The target is a phospho-sugar glycosidase domain-containing protein from Bacillota.

Target sequence: MITLNMVDDIIISNCYPSAQELAELKDLDCQLVTFDVQSLIELPKIEKKILFEELHFHRGDINEYMIRSTQSRVKYKGYHFDVLHTPEIIHKGDIVIESSEYGHYAGELQIALKDMKNSGMSNVVGRIKDEEIMILDYIKPWQKFRLREIKESTCCI

Starting binder sequence: MDMTIKERKTSDNDFKVFITVKEEITEKEGEEVIERGIRILREVVEKVGSPNVFVEAIVHFRLKSGIPKLVILKLLRNDGRIYAMIFSKN

In silico complex, binder last:
Amino acid sequence: MITLNMVDDIIISNCYPSAQELAELKDLDCQLVTFDVQSLIELPKIEKKILFEELHFHRGDINEYMIRSTQSRVKYKGYHFDVLHTPEIIHKGDIVIESSEYGHYAGELQIALKDMKNSGMSNVVGRIKDEEIMILDYIKPWQKFRLREIKESTCCI
Amino acid sequence: MDMTIKERKTSDNDFKVFITVKEEITEKEGEEVIERGIRILREVVEKVGSPNVFVEAIVHFRLKSGIPKLVILKLLRNDGRIYAMIFSKN
């Protein structure tokens, strides 16, 4: 049985939160999925903020091919998103920021759920680490997530 | 049980642990895997010794019923306070 009945406001070595504290923390932190992402290209400052500094939500739209996070499109309306890196195939686990050539979708962050062809307008800017790609199969509408840049290192502790 | 455990250091004070059980298991065995994940997180936090450490375990297994389970465990030491969080994605 998981021990969920202790939390210390000071320090308790190996303590666990109380059931009430855990429930409150679950609502805040357990709803957040953090993906480790390898950056694929150098990005302008704003686009790097979209990728690694902002909180994202899976929009509820029906889309078999992409998880869409649309808030950056609104927040950075008016910013010009140059075409930067548009490989012919977008692979499952690739992260896209739409260029301004895509029209009103410019600046939207997306995560590919399946392999697909690139229109030539979608910048593939990062890729979820291989061990975490399967997590995408469990992401439901409105799932809160963020992306964290990792340095390339496969060595473990 | 047949499982893999892989650890990734993402920064000086941020770690991930990936625990995947390769065989289908009972619910009780699943609880044991989750508890083992918690113990591993505690060990990482104790070993690092920093006042600020974040450790996350991604526990993936399939029950004998065929139901897949993804359990995310988080342990945070922040300025001496320790918080633990557990949730299942299905």

All structures and binding outcomes described here are computed predictions, not measurements.

## Variant 1: F18L/I86V

In the starting design, the first reference, binder F18 lies against target E131 and E132, and binder I86 against target L4. With F18L/I86V, predicted binding is essentially unchanged. The binder settles differently: L18 keeps only target E131, while V86 meets target L28 and C30. Smaller hydrophobic side chains seem tolerable here, but the reference stays.

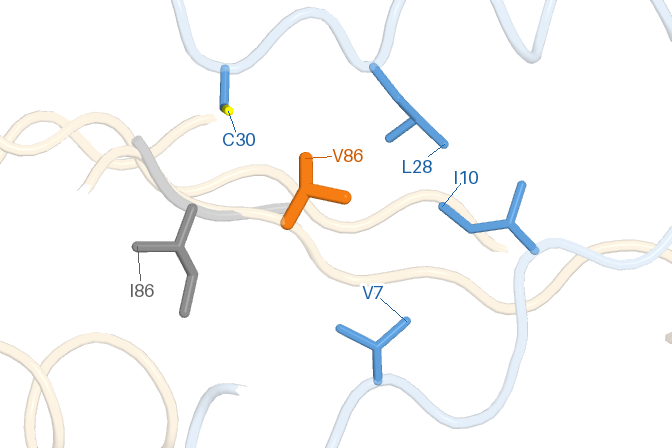
I86V near target V7, I10, L28 and C30, with the old binder overlaid on the new pose; old side chains are gray, new ones orange and target residues blue. Only one of the repeated predictions is pictured each time, with dashes for its possible hydrogen bonds; the text follows the consensus of the predictions, so the two can differ.

## Variant 2: K16L/Y83L

Binder K16 forms salt bridges with target D36 and E132 and a hydrogen bond to the target T34 backbone; binder Y83 touches target L25. K16L/Y83L ranks far lower, and no reliable complex is predicted. Leucine offers the acidic patch neither charge nor a hydrogen-bond donor, a plausible cause, although Y83L may contribute.

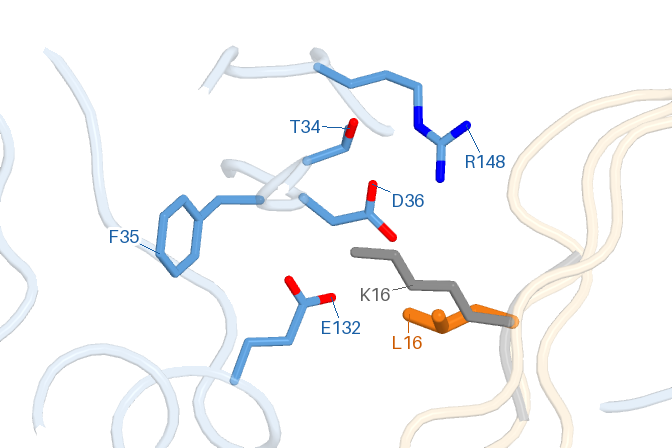
K16L overlaid on the reference pose, near target T34, D36, E132 and R148.

## Variant 3: T10I/I38L

Binder T10, on the first strand, rests against target R148 and I150, and the binder's helical I38 against target I2. T10I/I38L is predicted to improve binding and becomes the reference. I10 keeps threonine's partners, while L38 has no lasting contact; binder F54 and Y83 gain target D27 and L28, respectively. Isoleucine probably suits the nonpolar surface of target I150 and the R148 stem, though neither replacement is tested alone.

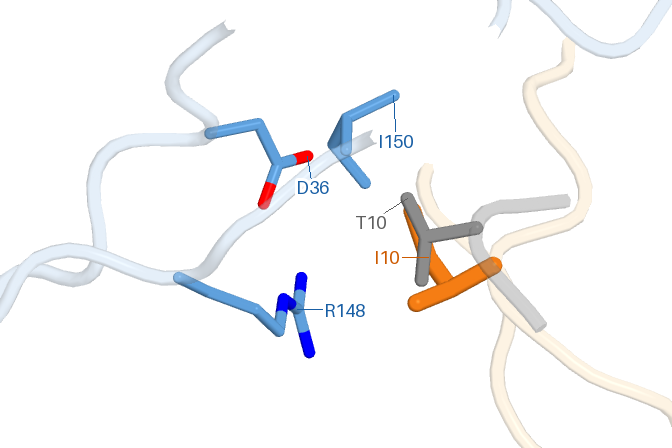
T10I beside target D36, R148 and I150.

## Variant 4: E27A/I58K/L70F

Binder E27 has no regular target partner, I58 lies near target I135, and L70 sits against target M134, I135 and Y138. E27A/I58K/L70F is computed to be highly unfavorable, and the model cannot place the binder with confidence. A charge beside this hydrophobic patch, an oversized ring within it, or both could be responsible.

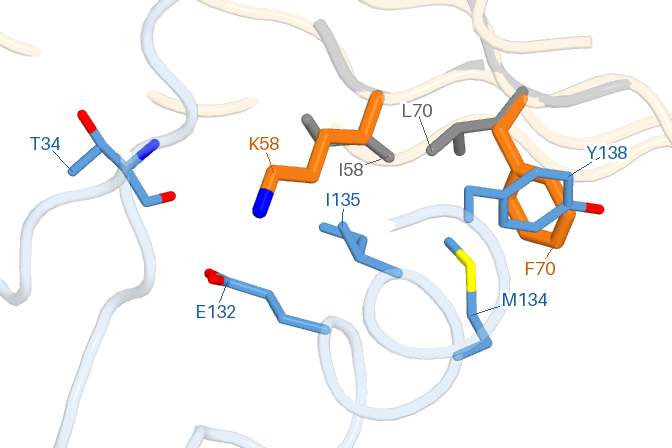
L70F and I58K overlaid on the reference pose, near target M134, I135 and Y138.

## Variant 5: K16E/K74P

Binder K16 pairs with target D36 and E132, while binder K74 hydrogen-bonds to the backbone of target D27, D29 and L32. Predicted binding is much weaker for K16E/K74P, with no dependable docking arrangement. Glutamate would face like charges, and proline removes the lysine's hydrogen bonds and may distort its strand. Either could suffice.

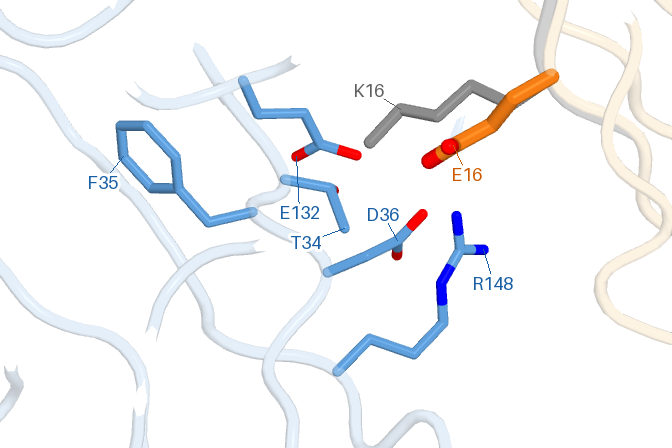
K16E overlaid on the reference pose, near target T34, D36, E132 and R148.

## Variant 6: I82Q/M85W

On the binder's last strand, I82 makes backbone hydrogen bonds with target S13 and N14, and M85 contacts target I10, L28 and C30. I82Q/M85W ranks about level with the reference, which is retained. Q82 keeps a backbone bond to target N14, and W85 spreads over target I11, L25, L28 and C30. Binder K74 and Y83 lose target L28, so the ring may simply trade one contact for another.

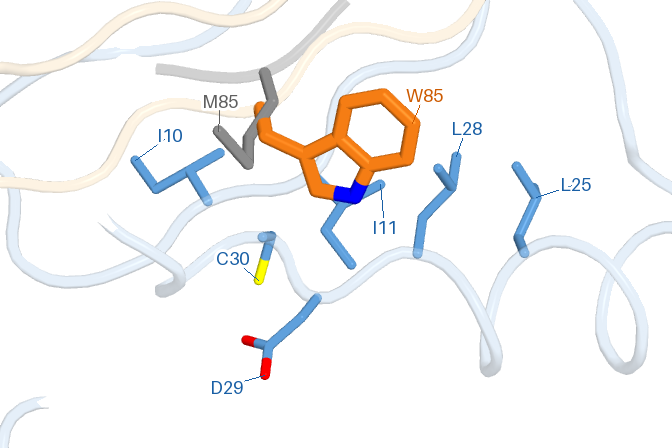
M85W among target I10, I11, L25, L28 and C30.

## Variant 7: K47Y/H60F

Binder K47 only grazes target I157, whereas binder H60 touches target M134 and Y138 and hydrogen-bonds to the latter. K47Y/H60F is predicted to impair binding. Y47 finds no steady partner, and F60 keeps M134 but loses Y138. The likelier cause is the loss of histidine's polar ring, since phenylalanine cannot supply that hydrogen bond.

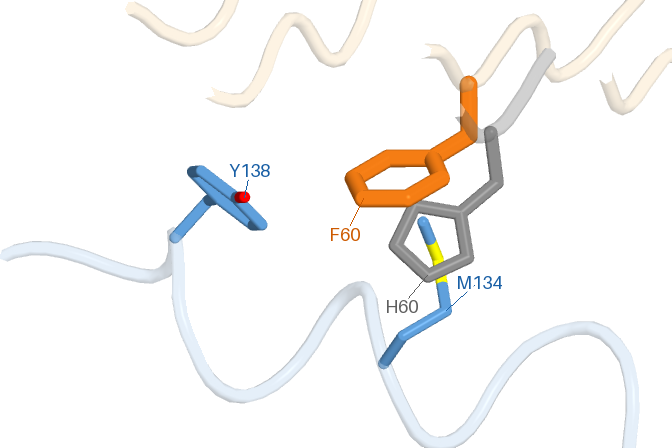
H60F beside target M134 and Y138.

## Variant 8: K6A/V71M

Binder K6 makes marginal contact with target E131, and binder V71 has no consistent partner. K6A/V71M ranks lower. Neither new residue engages the target, and binder Y83 loses target L28. Removing a positive charge near an acidic surface may matter, but the contacts do not clearly explain the result.

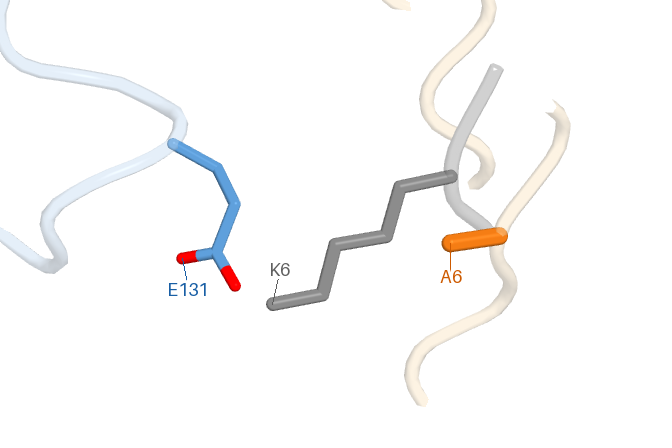
K6A near target E131.

## Variant 9: K16L/K47A

Binder K16 bridges target D36 and E132, and binder K47 brushes target I157. K16L/K47A is computed to be strongly unfavorable, yielding no trustworthy complex. K16L now gives this result with different companion replacements, and K47 is peripheral, which strengthens the inference that the acidic patch needs the lysine.

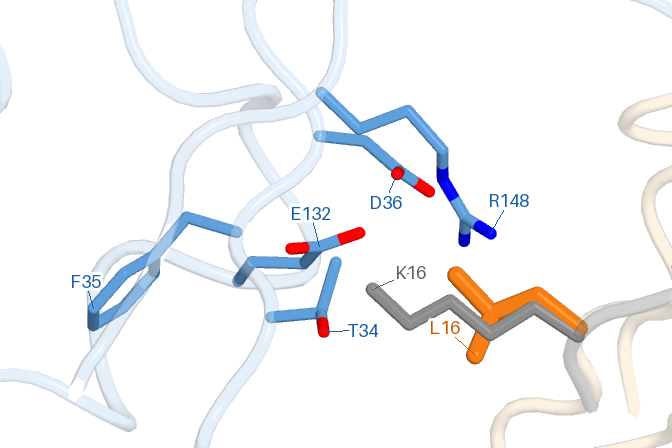
K16L overlaid on the reference pose, beside target T34, F35, D36 and E132.

## Variant 10: F18Y/E35Y/A84I

Binder F18 covers target E131 and E132, E35 lightly touches target M1, and A84 pairs its backbone with target I11. For F18Y/E35Y/A84I, predicted binding is weaker. Y18 adds a hydrogen bond to target E132, Y35 reaches target M1, I2 and L4, and I84 pairs with target I12 instead. Binder R8, however, loses its salt bridge to target E131 and lies close to the positive target K129. The added contacts may not repay this disturbance of the charge network.

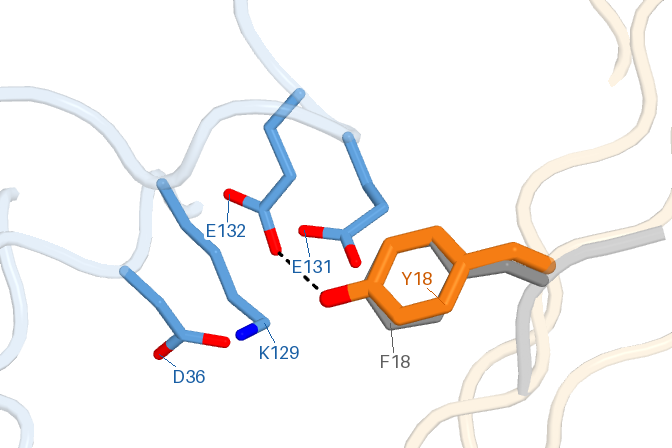
F18Y among target D36, K129, E131 and E132.

## Variant 11: I10Y/Y83W/I86K

Binder I10 contacts target R148 and I150, Y83 contacts target I12, L25 and L28, and I86 skims target residues 9 to 11. I10Y/Y83W/I86K ranks much lower. In an altered pose, Y10 adds a hydrogen bond to target D36, W83 loses target L28, and K86 pairs its backbone with target D8. Binder R8 and K16 both lose contacts with target E132, suggesting that the larger side chains unsettle the charged site.

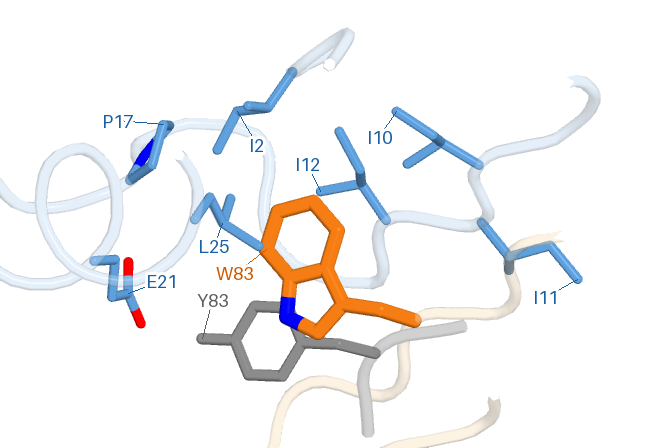
Y83W near target I10, I11, I12, P17, E21 and L25.

## Variant 12: E7M/K9E/Y83H

Binder E7 and K9 make only glancing contact with the target's C-terminal tail, while Y83 lies against target I12, L25 and L28. E7M/K9E/Y83H is computed to be favorable and becomes the reference. The binder repositions, with H83 against target C30 and neither M7 nor E9 regularly engaged. Binder E56 gains a salt bridge to target R148, and binder M85 moves onto target Q31 and V33. The smaller ring may permit this seating, but its share cannot be separated from the charge changes.

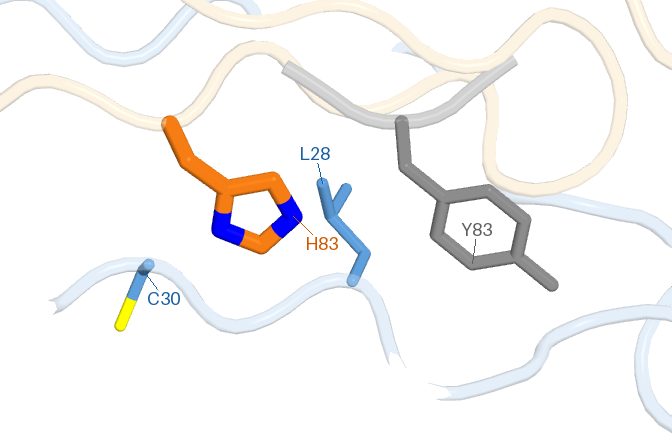
Y83H near target L28 and C30, with the old binder overlaid on the new pose.

## Variant 13: L70A/S88T

Binder L70 spans target M134, I135 and Y138, and binder S88 sits at the fringe of target Y138 and K140. L70A/S88T is predicted to impair binding severely. The binder moves, A70 retains only Y138, and T88 grazes target V7 and D8. Alanine is probably too short to fill the hydrophobic patch.

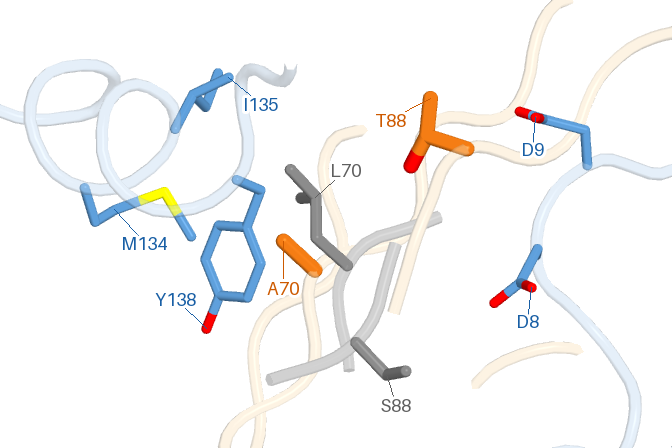
L70A and S88T with target D8, D9, M134, I135 and Y138.

## Variant 14: F18E/E56R

Binder F18 lies over target E131 and E132, and binder E56 forms a salt bridge with target R148. Predicted binding is far weaker with F18E/E56R, and no credible pose emerges. Both replacements put like charges together, glutamate beside glutamates and arginine beside arginine, so repulsion at either site is a reasonable explanation.

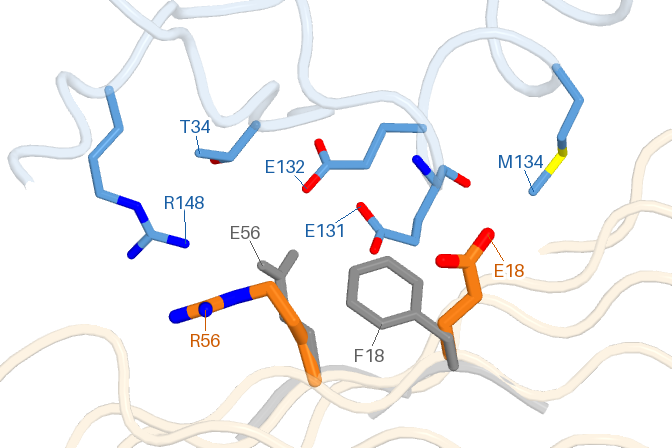
E56R and F18E overlaid on the reference pose, near target E131, E132 and R148.

## Variant 15: R42Q/L70I/F87D

Binder R42 has no stable partner, L70 contacts target M134, I135 and Y138, and F87 also meets Y138. R42Q/L70I/F87D ranks far below the reference. In the displaced binder, Q42 and D87 make only faint contacts, I70 loses target I135, and H60 loses target Y138. Branching near the backbone at position 70 and a charge replacing the ring at 87 may both spoil the fit around that tyrosine.

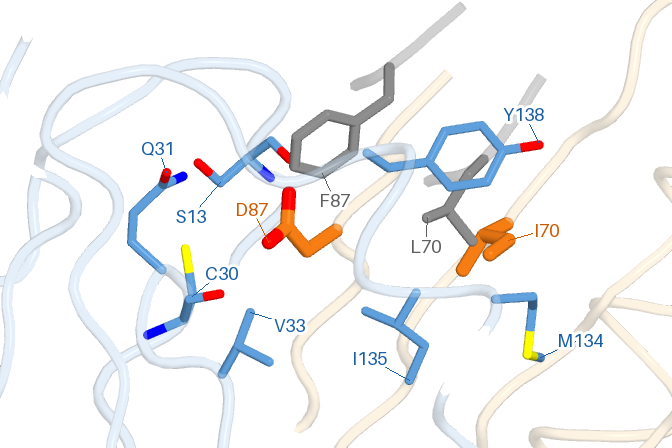
L70I and F87D with target C30, Q31, M134, I135 and Y138.

## Variant 16: M7E/P68S

Binder M7 makes no persistent contact, and binder P68, on the fourth strand, touches target Y138. M7E/P68S, which restores the original glutamate, ranks higher and becomes the reference. E7 stays unengaged and S68 keeps Y138. As the pose adjusts, binder I34 gains target L4, and binder K74 and L76 gain target C30. The binder E56 salt bridge to target R148 disappears, so it seems dispensable. Serine may relax the strand, though the replaced residues' own contacts do not explain the gain.

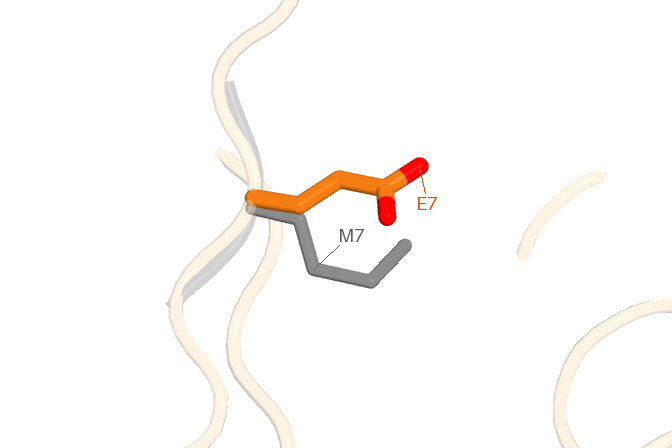
M7E, with the old binder overlaid on the new pose and no target residue close enough to draw.

## Variant 17: H60W/L70V

Binder H60 hydrogen-bonds to target Y138 and touches M134, while binder L70 contacts both of these and I135. H60W/L70V is computed to be very unfavorable. The binder reorients, leaving W60 with only M134 and V70 with only Y138. Like phenylalanine, tryptophan fails to reproduce histidine's hydrogen bond, and valine apparently lacks leucine's reach.

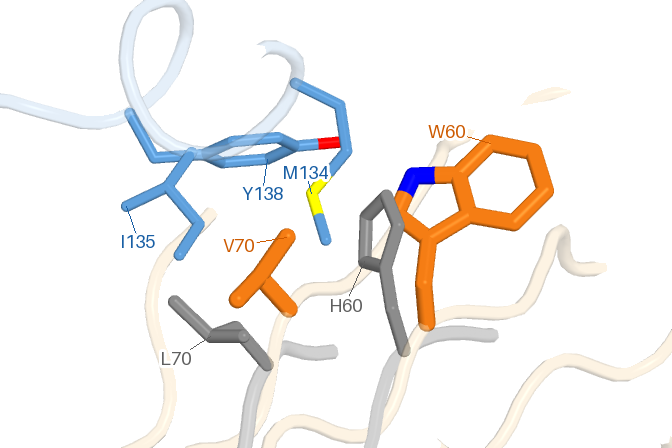
L70V and H60W against target M134, I135 and Y138.

## Variant 18: F54L/M85W

Binder F54 rests against target R148, and binder M85 against target Q31, L32 and V33. With F54L/M85W, predicted binding is weaker, and the reference stands. L54 scarcely reaches R148. W85 keeps methionine's partners and adds a hydrogen bond to the target C30 backbone, but binder K74 and H83 lose their contacts with C30. Since M85W was tolerated in variant 6, the lost ring at 54 may be responsible, although tryptophan could also crowd the current pose.

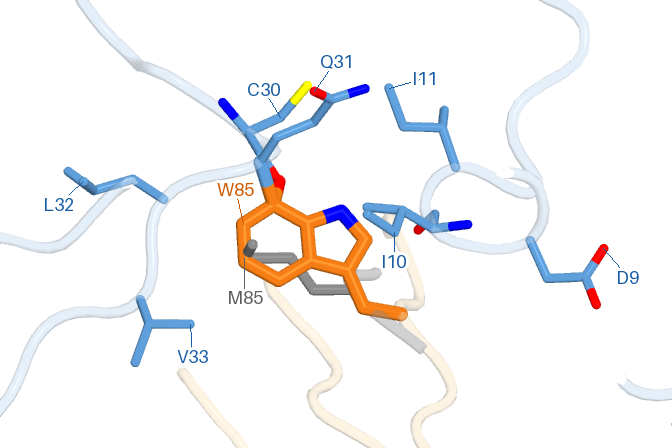
M85W beside target C30, Q31, L32 and V33.

## What the predictions favor

Variant 16 is the best design overall. It carries K9E/T10I/I38L/P68S/Y83H and ranks far higher than the start, with a confidently modelled interface.

Final binder sequence: MDMTIKEREISDNDFKVFITVKEEITEKEGEEVIERGLRILREVVEKVGSPNVFVEAIVHFRLKSGISKLVILKLLRNDGRIHAMIFSKN

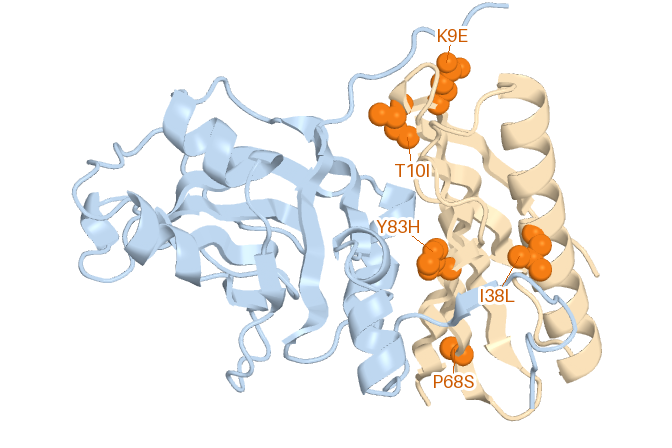
The final complex, with the target pale blue, the binder pale orange and side chains that differ from the start as orange spheres.

Most of the following preferences are inferred from combined replacements. At the acidic patch of target D36, E131 and E132, the predictions favor positive side chains at binder 8 and 16, with lysine 16 also bonding to the target T34 backbone. A nonpolar residue, phenylalanine or possibly leucine, suits neighboring position 18.

The hydrophobic patch of target M134, I135 and Y138 favors leucine at binder 70, a hydrogen-bonding histidine at 60 and an aromatic ring at 87; serine serves at 68. Target R148 is met by isoleucine at binder 10, which also covers target I150, and phenylalanine at 54. Around target residues 29 to 33, the best design uses lysine 74 for backbone hydrogen bonds, a compact histidine at 83 and a flexible methionine at 85, while binder 82 and 84 pair their backbones with target residues 9 to 13.

The predictions disfavor removing the charge at binder 16, placing acids against the acidic patch or a positive charge against target R148, changing the size or branching of leucine 70, and exchanging histidine 60 for a larger ring. Added bulk brings no predicted gain in these variants, and it often comes at the expense of existing salt bridges and hydrogen bonds.